User: The target is a helix-turn-helix domain-containing protein from Lactobacillaceae, and the binder is a 92-residue minibinder.
Target sequence: MSSITYSERIKIETFCDLGLTNIQMAERLKRSPSTISYELSRCQPYQAELAQANAEYKRAHCGRKTKLNAKLKQIILNHLRLSWSPEVIAHELKLATKSIYNWLYQGKIEFSLSELPEHGLRQRRNLD
Starting binder: SEEEQRRRIQARVEFFTVFFNKMEEVLNDYVRTGKVIENLTMEDPELGPMRLTQFFPRESDGLSEEERQEEIEEIREYIQVRLDILQELKNQ

Predicted starting complex, target first:
């Protein structure tokens, strides 16, 4: 049984947008309903790019190098705008926390560090 | 009912078909001009305004030209997969 491809993830995203059931998705993709159920559990609401990143993150022997593309960036931005911390985003989306911080420090995500829940403050800047 | 669900799904298929065809047109304009139109939306009867250019790479992203072209190709493939599956469902 082959793993779900990125193209199939885009199809699953479309089926979710249209309101198809898990059984309908399984039939159209020629996959078991349990395979679809597991795939849908990767993220909610289902987004193909996030599900793909989750799958890549979980592969243990793969060198970890989730590439930040425009779609993943927007997903992260949407969560930041909901006041989620990078730690919470990483935990919920199954991404590396360090990657999110690195992308923020590199200016690759259009979000001010001062807008983070702790306003980007370093706790040791003020010497007592 | 089954028939009401089928009608709703077909209406959703029709909306998203128009939406992704428009996204492709706007992508082609973006490729020609290099400029992203930020507030370009299309109104979904169920979900309200949906942005057409949300995922287009911007100059502020700091991408090399090769990386930018890769992003554009990924968006084209994404649009095409969406349109292909919508077309299959339209024939149901």
């Amino acid at each position: 049984m082959s793993s779900i491809t990125y193209s199939e993830r885009i199809k699953i995203e479309t089926f979710c947008d249209l309101g198809l059931t898990n059984i309908q998705m399984a039939e159209r993709l020629k996959r078991s309903p349990s395979t679809i159920s597991y795939e849908l559990s990767r993220c909610q609401p289902y987004q193909a790019e996030l599900a793909q990143a989750n799958a890549e993150y979980k592969r243990a022997h793969c060198g970890r190098k989730t590439k930040l593309n425009a779609k993943l960036k927007q997903i992260i931005l949407n969560h930041l705008r909901l006041s989620w911390s990078p730690e919470v985003i990483a935990h919920e989306l199954k991404l590396a926390t360090k990657s999110i911080y690195n992308w923020l420090y590199q200016g690759k995500i259009e979000f001010s560090l001062s807008e983070l829940p702790e306003h980007g403050l370093r706790q040791r800047r003020n010497l007592d | 009912s089954e028939e009401e669900q089928r009608r709703r799904i077909q209406a959703r298929v029709e909306f998203f078909t128009v939406f992704f065809n428009k996204m492709e047109e706007v992508l082609n304009d973006y490729v020609r001009t290099g400029k992203v139109i930020e507030n370009l939306t299309m109104e979904d009867p169920e979900l309200g305004p949906m942005r057409l250019t949300q995922f287009f790479p911007r100059e502020s992203d700091g991408l090399s030209e090769e990386e930018r072209q890769e992003e554009i190709e990924e968006i084209r493939e994404y649009i095409q997969v969406r349109l292909d599956i919508l077309q299959e469902l339209k024939n149901q």
How does the starting design sit on the target?

Advisor: Two binder helices do most of the work, covering the target's helical stretch from I10 to L18, the G19-L20-T21 loop and R28 beyond it. In helix 2 of the binder, Y78 packs on target I10 and E13 and hydrogen-bonds to E13. R82 forms salt bridges with target E13 and D17 and a hydrogen bond to T14. I85, L86 and L89 continue along target T14, F15, L18 and R28. From helix 1, binder I9, R12 and V13 cover target L18 and L20, while F16 packs on D17. In a loop, binder F55 and D61 reach target K71 and K73. All of this comes from computed models, and so do the rankings below: they are plausible forecasts of binding, not measurements.

User: The first round makes two swaps in the starting design, R58M/R82H. R58 is in a loop and R82 is in the middle of helix 2. What happens?

Advisor: The pair ranks far worse, so the starting design remains the best design so far. R58 has no steady target contact to lose, whereas R82 holds target E13, D17 and T14. The model finds no reliable placement for the variant, so its new contacts can't be read. Histidine is shorter than arginine and mostly uncharged at neutral pH, which probably suits two acidic partners less well, but the round doesn't separate the swaps.

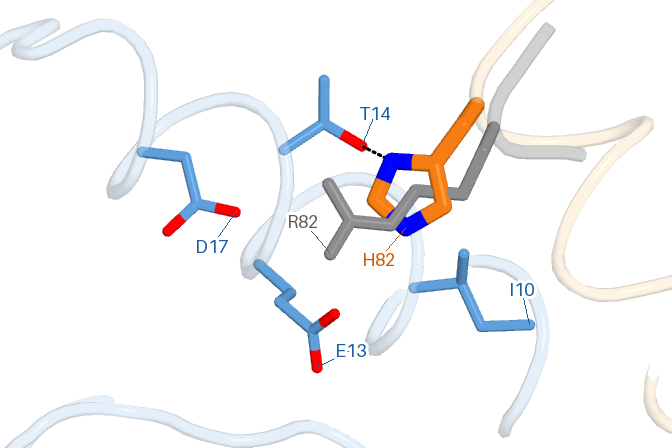
R82H, with the old side chain in gray, the new one in orange and target residues I10, E13, T14 and D17 in blue. Each close-up shows one of several predicted models, with close polar atoms joined by dashes; a bond that most other predictions lack is treated as absent in the text.

User: Next is R12Y/R82Q, again on the starting design. R12 sits in helix 1, against target L18. Does glutamine do the job at 82?

Advisor: By the score this variant is far inferior, and the starting design stays in place. Again the model doesn't settle on a trustworthy pose. Glutamine is polar but carries no charge, so it can't form the salt bridges R82 makes with target E13 and D17. That may be the cause, though R12Y changes a contact residue too and could share the blame.

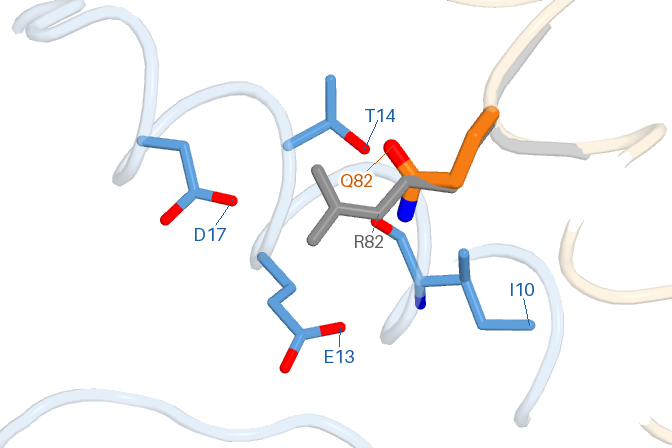
R82Q, with the variant laid onto the earlier design's pose, near target I10, E13, T14 and D17.

User: Now a single swap, Y78Q, one helical turn before R82. What does the tyrosine contribute?

Advisor: A lot, it seems: Y78Q is expected to be a much weaker binder, and it is not kept. Y78 packs on target I10 and E13 and hydrogen-bonds to E13. No dependable pose emerges with Q78. Glutamine is smaller and has no ring, so it probably covers too little of I10.

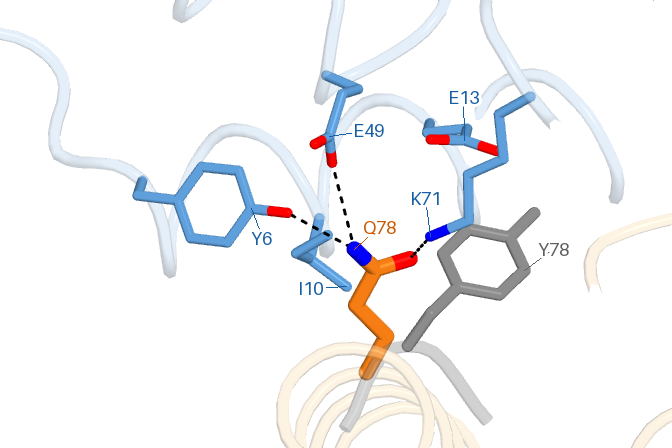
Y78Q beside target Y6, I10, E13, E49 and K71.

User: The next swap is I85V, further along helix 2, where the isoleucine packs on target T14 and F15. What does trimming it do?

Advisor: I85V ranks better and becomes the best design so far. V85 still packs on target T14 and F15, and now meets K11 as well. Valine is smaller but just as greasy, so the site apparently doesn't need isoleucine's extra bulk. The contacts hint at the gain without fully explaining it.

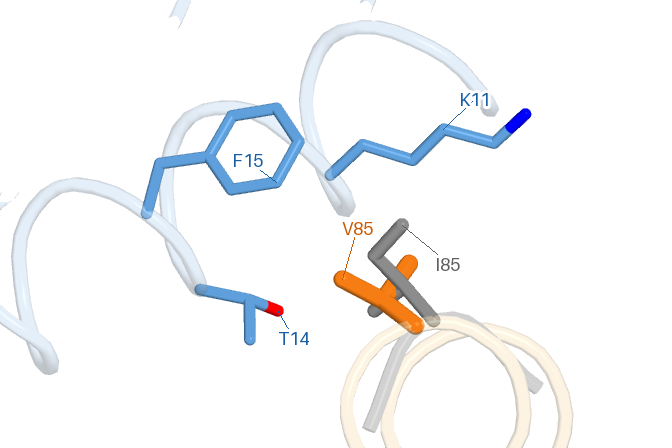
I85V beside target K11, T14 and F15.

User: With V85 in place, the next swap is L89F, near the end of helix 2. Is there room for a ring?

Advisor: There appears to be, since L89F is predicted to stabilize the complex and is carried forward. L89 packs on target F15 and R28; F89 keeps both and adds L18 and L20. The larger aromatic side chain likely buries more greasy surface. Elsewhere, binder Q5 and R12 gain hydrogen bonds to the backbone of target G19 and D17, while I9 loses its packing on L20.

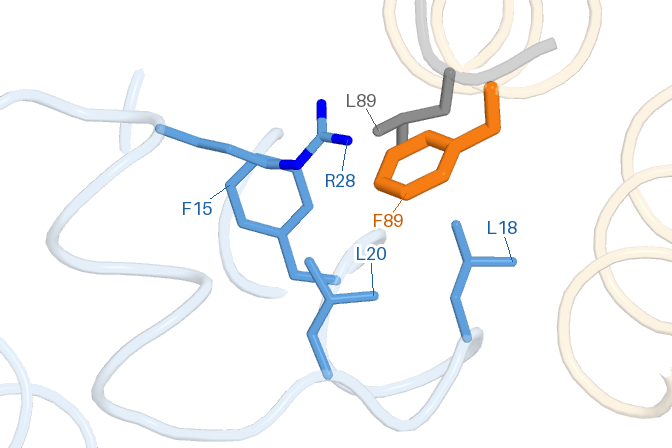
L89F beside target F15, L18, L20 and R28.

User: Then comes E70K, a charge reversal at the start of helix 2. Does the target notice?

Advisor: Hardly: the ranking is about the same, and the best design so far keeps E70. Neither side chain has a steady target contact, so the reversed charge probably has little to act on.

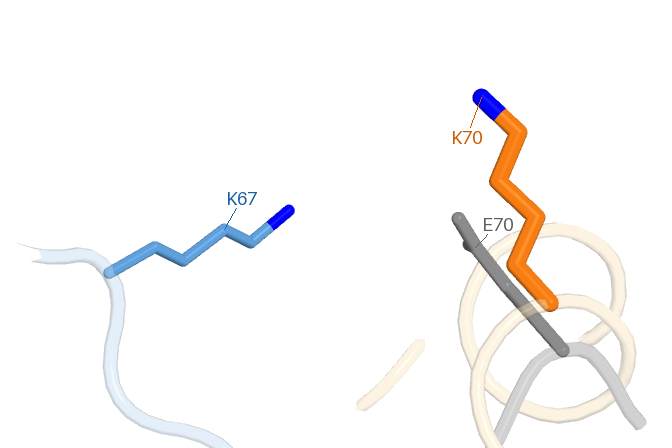
E70K, with target K67 the nearest residue drawn.

User: What about I9L, in helix 1, where the isoleucine packs on target L18?

Advisor: No real change is predicted, and I9 stays. L9 packs on the same L18, as one might expect from two greasy side chains of equal size. Binder Q5 loses its hydrogen bond to the backbone of G19 and D61 gains packing on K73, with no visible effect on the rank.

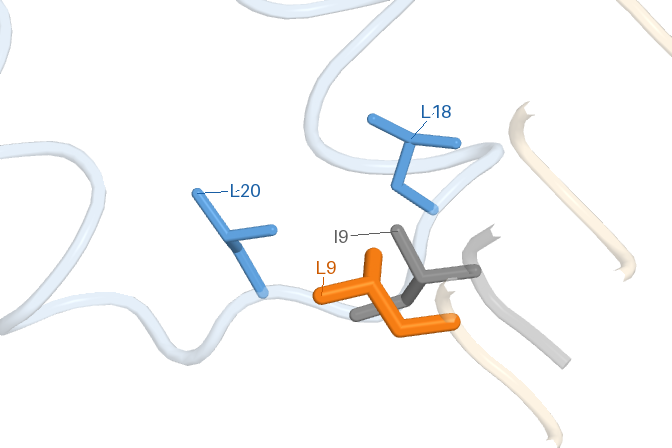
I9L beside target L18 and L20.

User: Back to position 70, this time with E70D, which keeps the charge but shortens the side chain.

Advisor: It scores level with the best design so far, which is left unchanged. As with the lysine, there is no steady target contact before or after. The Q5 hydrogen bond to G19 disappears here too, again without a clear cost.

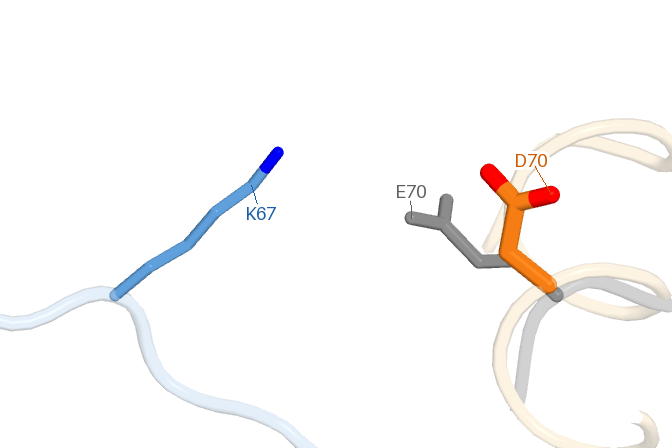
E70D, with target K67 drawn.

User: Two swaps come next, L27F/V81I. L27 is in helix 1, away from the target, and V81 sits in helix 2 against target I10 and K11. Do they help?

Advisor: Together they are expected to make a stronger binder, and both are carried forward. I81 keeps I10 and K11 and adds target S7, which fits a slightly larger greasy side chain reaching further. F27, like L27, has no steady target contact. The round can't say how the gain divides between them.

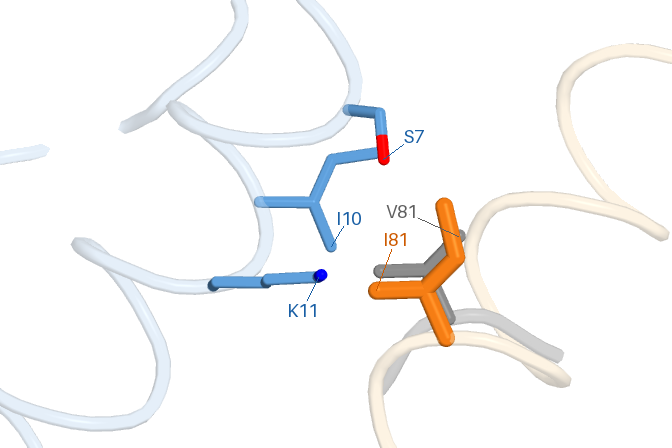
V81I beside target S7, I10 and K11.

User: Position 89 returns with F89R. Could a long, charged side chain work there?

Advisor: Not by this prediction: F89R ranks far worse, and F89 stays. The ring's packing on target F15, L18, L20 and R28 is gone, and R89 sits close to R28, which has the same positive charge. Binder E88 and Q92 pick up new contacts with R28, but these evidently don't compensate. Lost greasy contact and charge repulsion are the likely reasons.

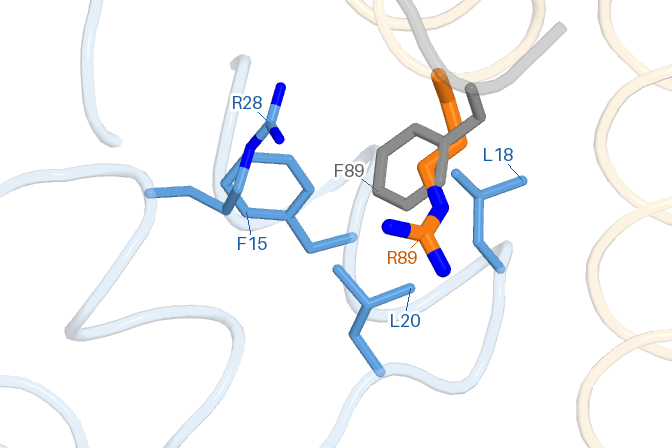
F89R beside target F15, L18, L20 and R28.

User: Now three swaps at once, D61T/Y78R/E88G: one in a loop and two in helix 2. How do they fare?

Advisor: The trio comes out about even with the best design so far, so none is adopted. T61 gives up the salt bridge with target K73, but also D61's closeness to the like-charged E110. G88 loses only a marginal touch on R28. R78 drops tyrosine's contacts with E13, yet still packs on I10 and adds Y6. Arginine is longer than glutamine, which may be why it can still cover I10. The pose also shifts, so the separate effects stay hidden.

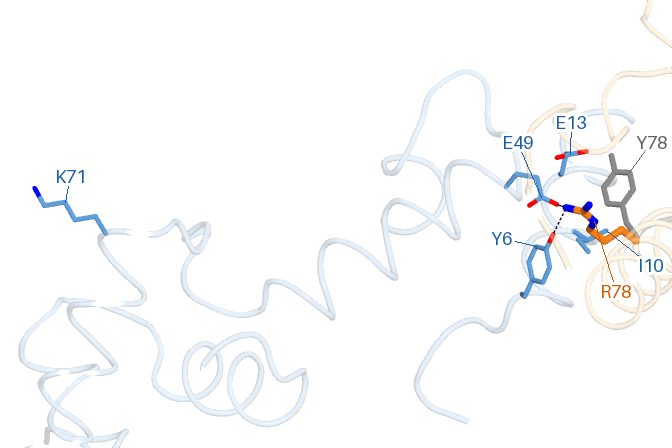
Y78R beside target Y6, I10, E13, E49 and K71.

User: Another triple follows, E14K/L47N/F55G. E14 is in helix 1, L47 in a strand, and F55 in a loop, packing on target K71, Q74 and I75. What does removing that phenylalanine do?

Advisor: The set ranks better, and all three swaps are carried forward. That is surprising from the contacts alone, because G55 abandons all three target residues, and positions 14 and 47 have no steady target contact before or after. The contacts don't explain the gain, nor can it be pinned on one swap. They suggest only that F55's packing is dispensable in this combination.

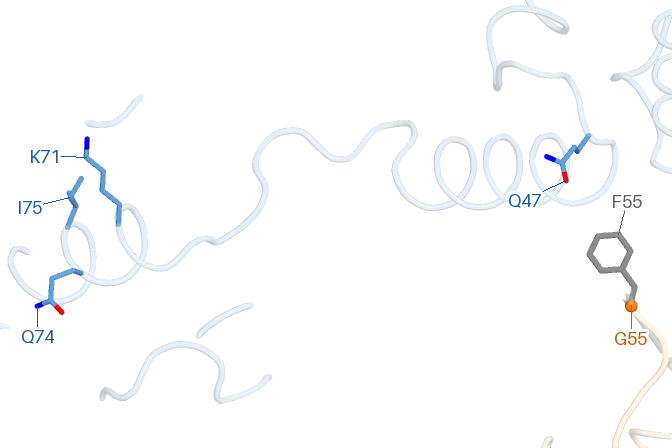
F55G beside target Q47, K71, Q74 and I75.

User: R82 comes up again, now alone, as R82M. Methionine is long but uncharged. Is length enough?

Advisor: It seems not: R82M is predicted to destabilize the complex badly, and R82 remains. M82 still packs on target I10, E13 and T14, but the salt bridges with E13 and D17 and the hydrogen bond to T14 vanish, and the pose shifts. With no other swap involved, this points to the positive charge as what matters.

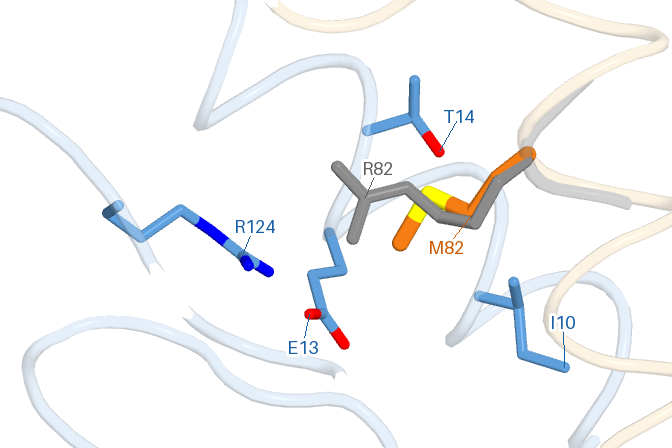
R82M beside target I10, E13, T14 and R124, with the old binder laid onto the new pose.

User: Next, Q5M/R8H/L86F. Q5 and R8 are in helix 1, near the target's G19 loop, and L86 is in helix 2 against target T14 and L18.

Advisor: This one is far inferior by the score, and the best design so far is unchanged. M5 can't replace Q5's hydrogen bonds to Q24 and the backbone of G19. F86 packs on the same T14 and L18 as leucine did, and position 8 makes only marginal contact either way. Binder R12 and Y78 also lose hydrogen bonds, to D17 and E13. Lost polar contacts are a plausible cause, but no swap can be singled out.

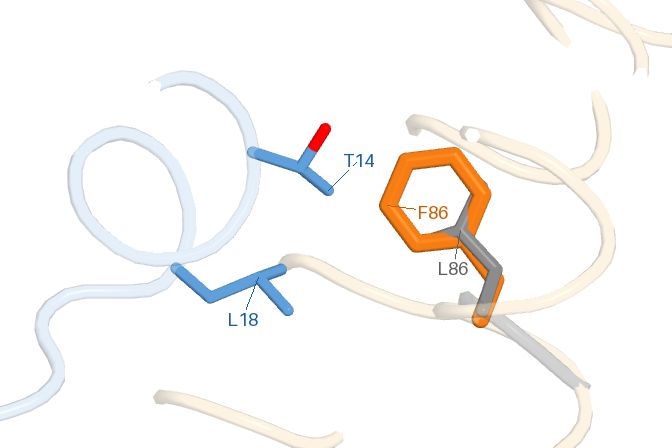
L86F beside target T14 and L18, with the old binder laid onto the new pose.

User: And I9V/R82A, which trims a greasy residue in helix 1 and cuts R82 down to a stub?

Advisor: The pair is expected to bind far more weakly and is dropped. No reliable pose is found. Alanine has neither the charge nor the reach to meet target E13 and D17, so R82A is the likelier culprit, given what methionine does there alone. I9V is never tested by itself, so its share is unknown.

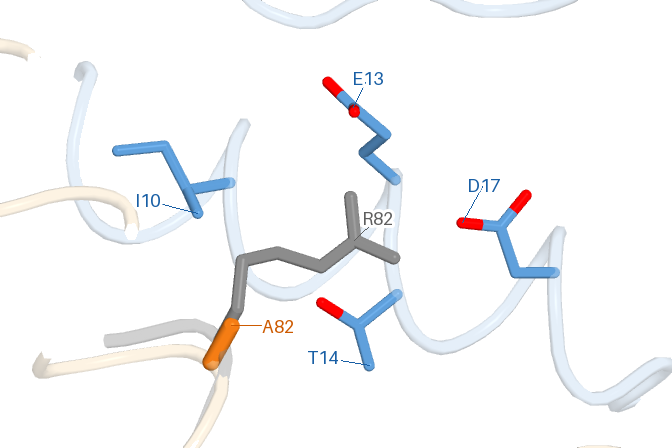
R82A, with the variant laid onto the earlier design's pose, near target I10, E13, T14 and D17.

User: What about R8M on its own?

Advisor: It ranks about the same, and R8 is retained. Arginine only grazes target L18 and G19, and methionine has no steady contact at all. With so little at stake, a neutral result is reasonable, though the pose shifts somewhat.

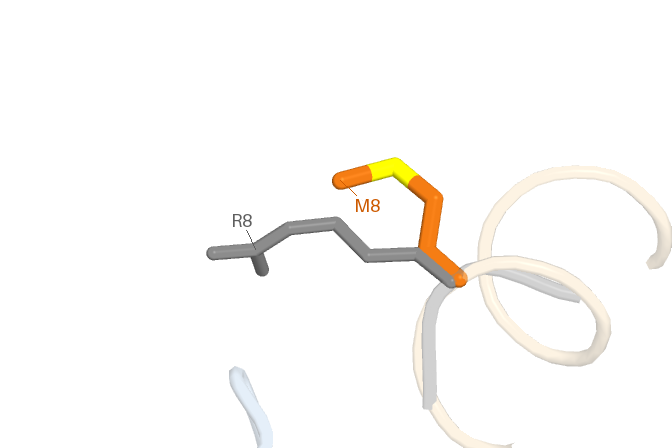
R8M, with the old binder laid onto the new pose and no target residue close enough to be drawn.

User: So which design comes out on top, and what does it look like?

Advisor: The overall best is the one carrying E14K/L27F/L47N/F55G/V81I/I85V/L89F, and it ranks far better than the starting design.
Final binder: SEEEQRRRIQARVKFFTVFFNKMEEVFNDYVRTGKVIENLTMEDPENGPMRLTQGFPRESDGLSEEERQEEIEEIREYIQIRLDVLQEFKNQ

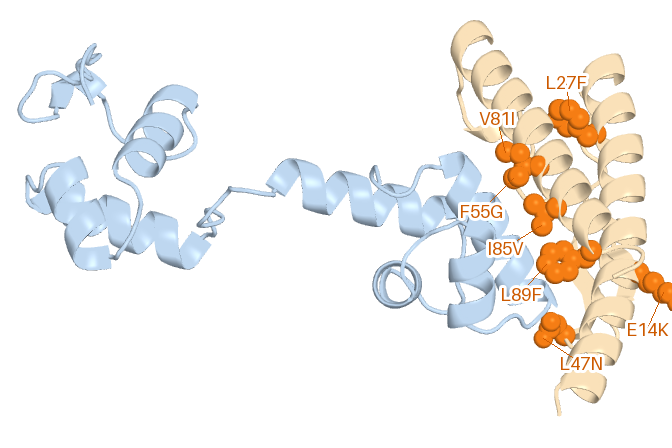
The whole final complex, target in pale blue and binder in pale orange, with the side chains that differ from the start shown as orange spheres.

User: What does this target want from a binder?

Advisor: The predictions favor a greasy helix face with one well-placed positive charge. That charge is R82, between target E13 and D17. Every replacement there ranks far worse, and methionine does so alone, so avoid uncharged side chains.

At 89, the predictions favor a large aromatic side chain over target F15, L18 and L20, and disfavor a positive charge beside R28. Positions 81 and 85 suit mid-sized greasy residues against I10, K11 and T14: valine is preferred to isoleucine at 85, while isoleucine at 81 is supported only alongside L27F. Position 9 accepts isoleucine or leucine against L18, and L86 is best left alone, since its only test is tangled with others.

Y78 should keep good cover over I10. Glutamine fails there, while arginine is tolerated only within a triple swap. Q5 and R12 offer useful-looking hydrogen bonds to the backbone of G19 and D17, but Q5's bond to G19 comes and goes without changing the rank, so its value is uncertain.

Positions 8 and 70 touch little and tolerate the single swaps tried. Nor does more contact always mean a better rank: the design improves in the round where F55 gives up its packing.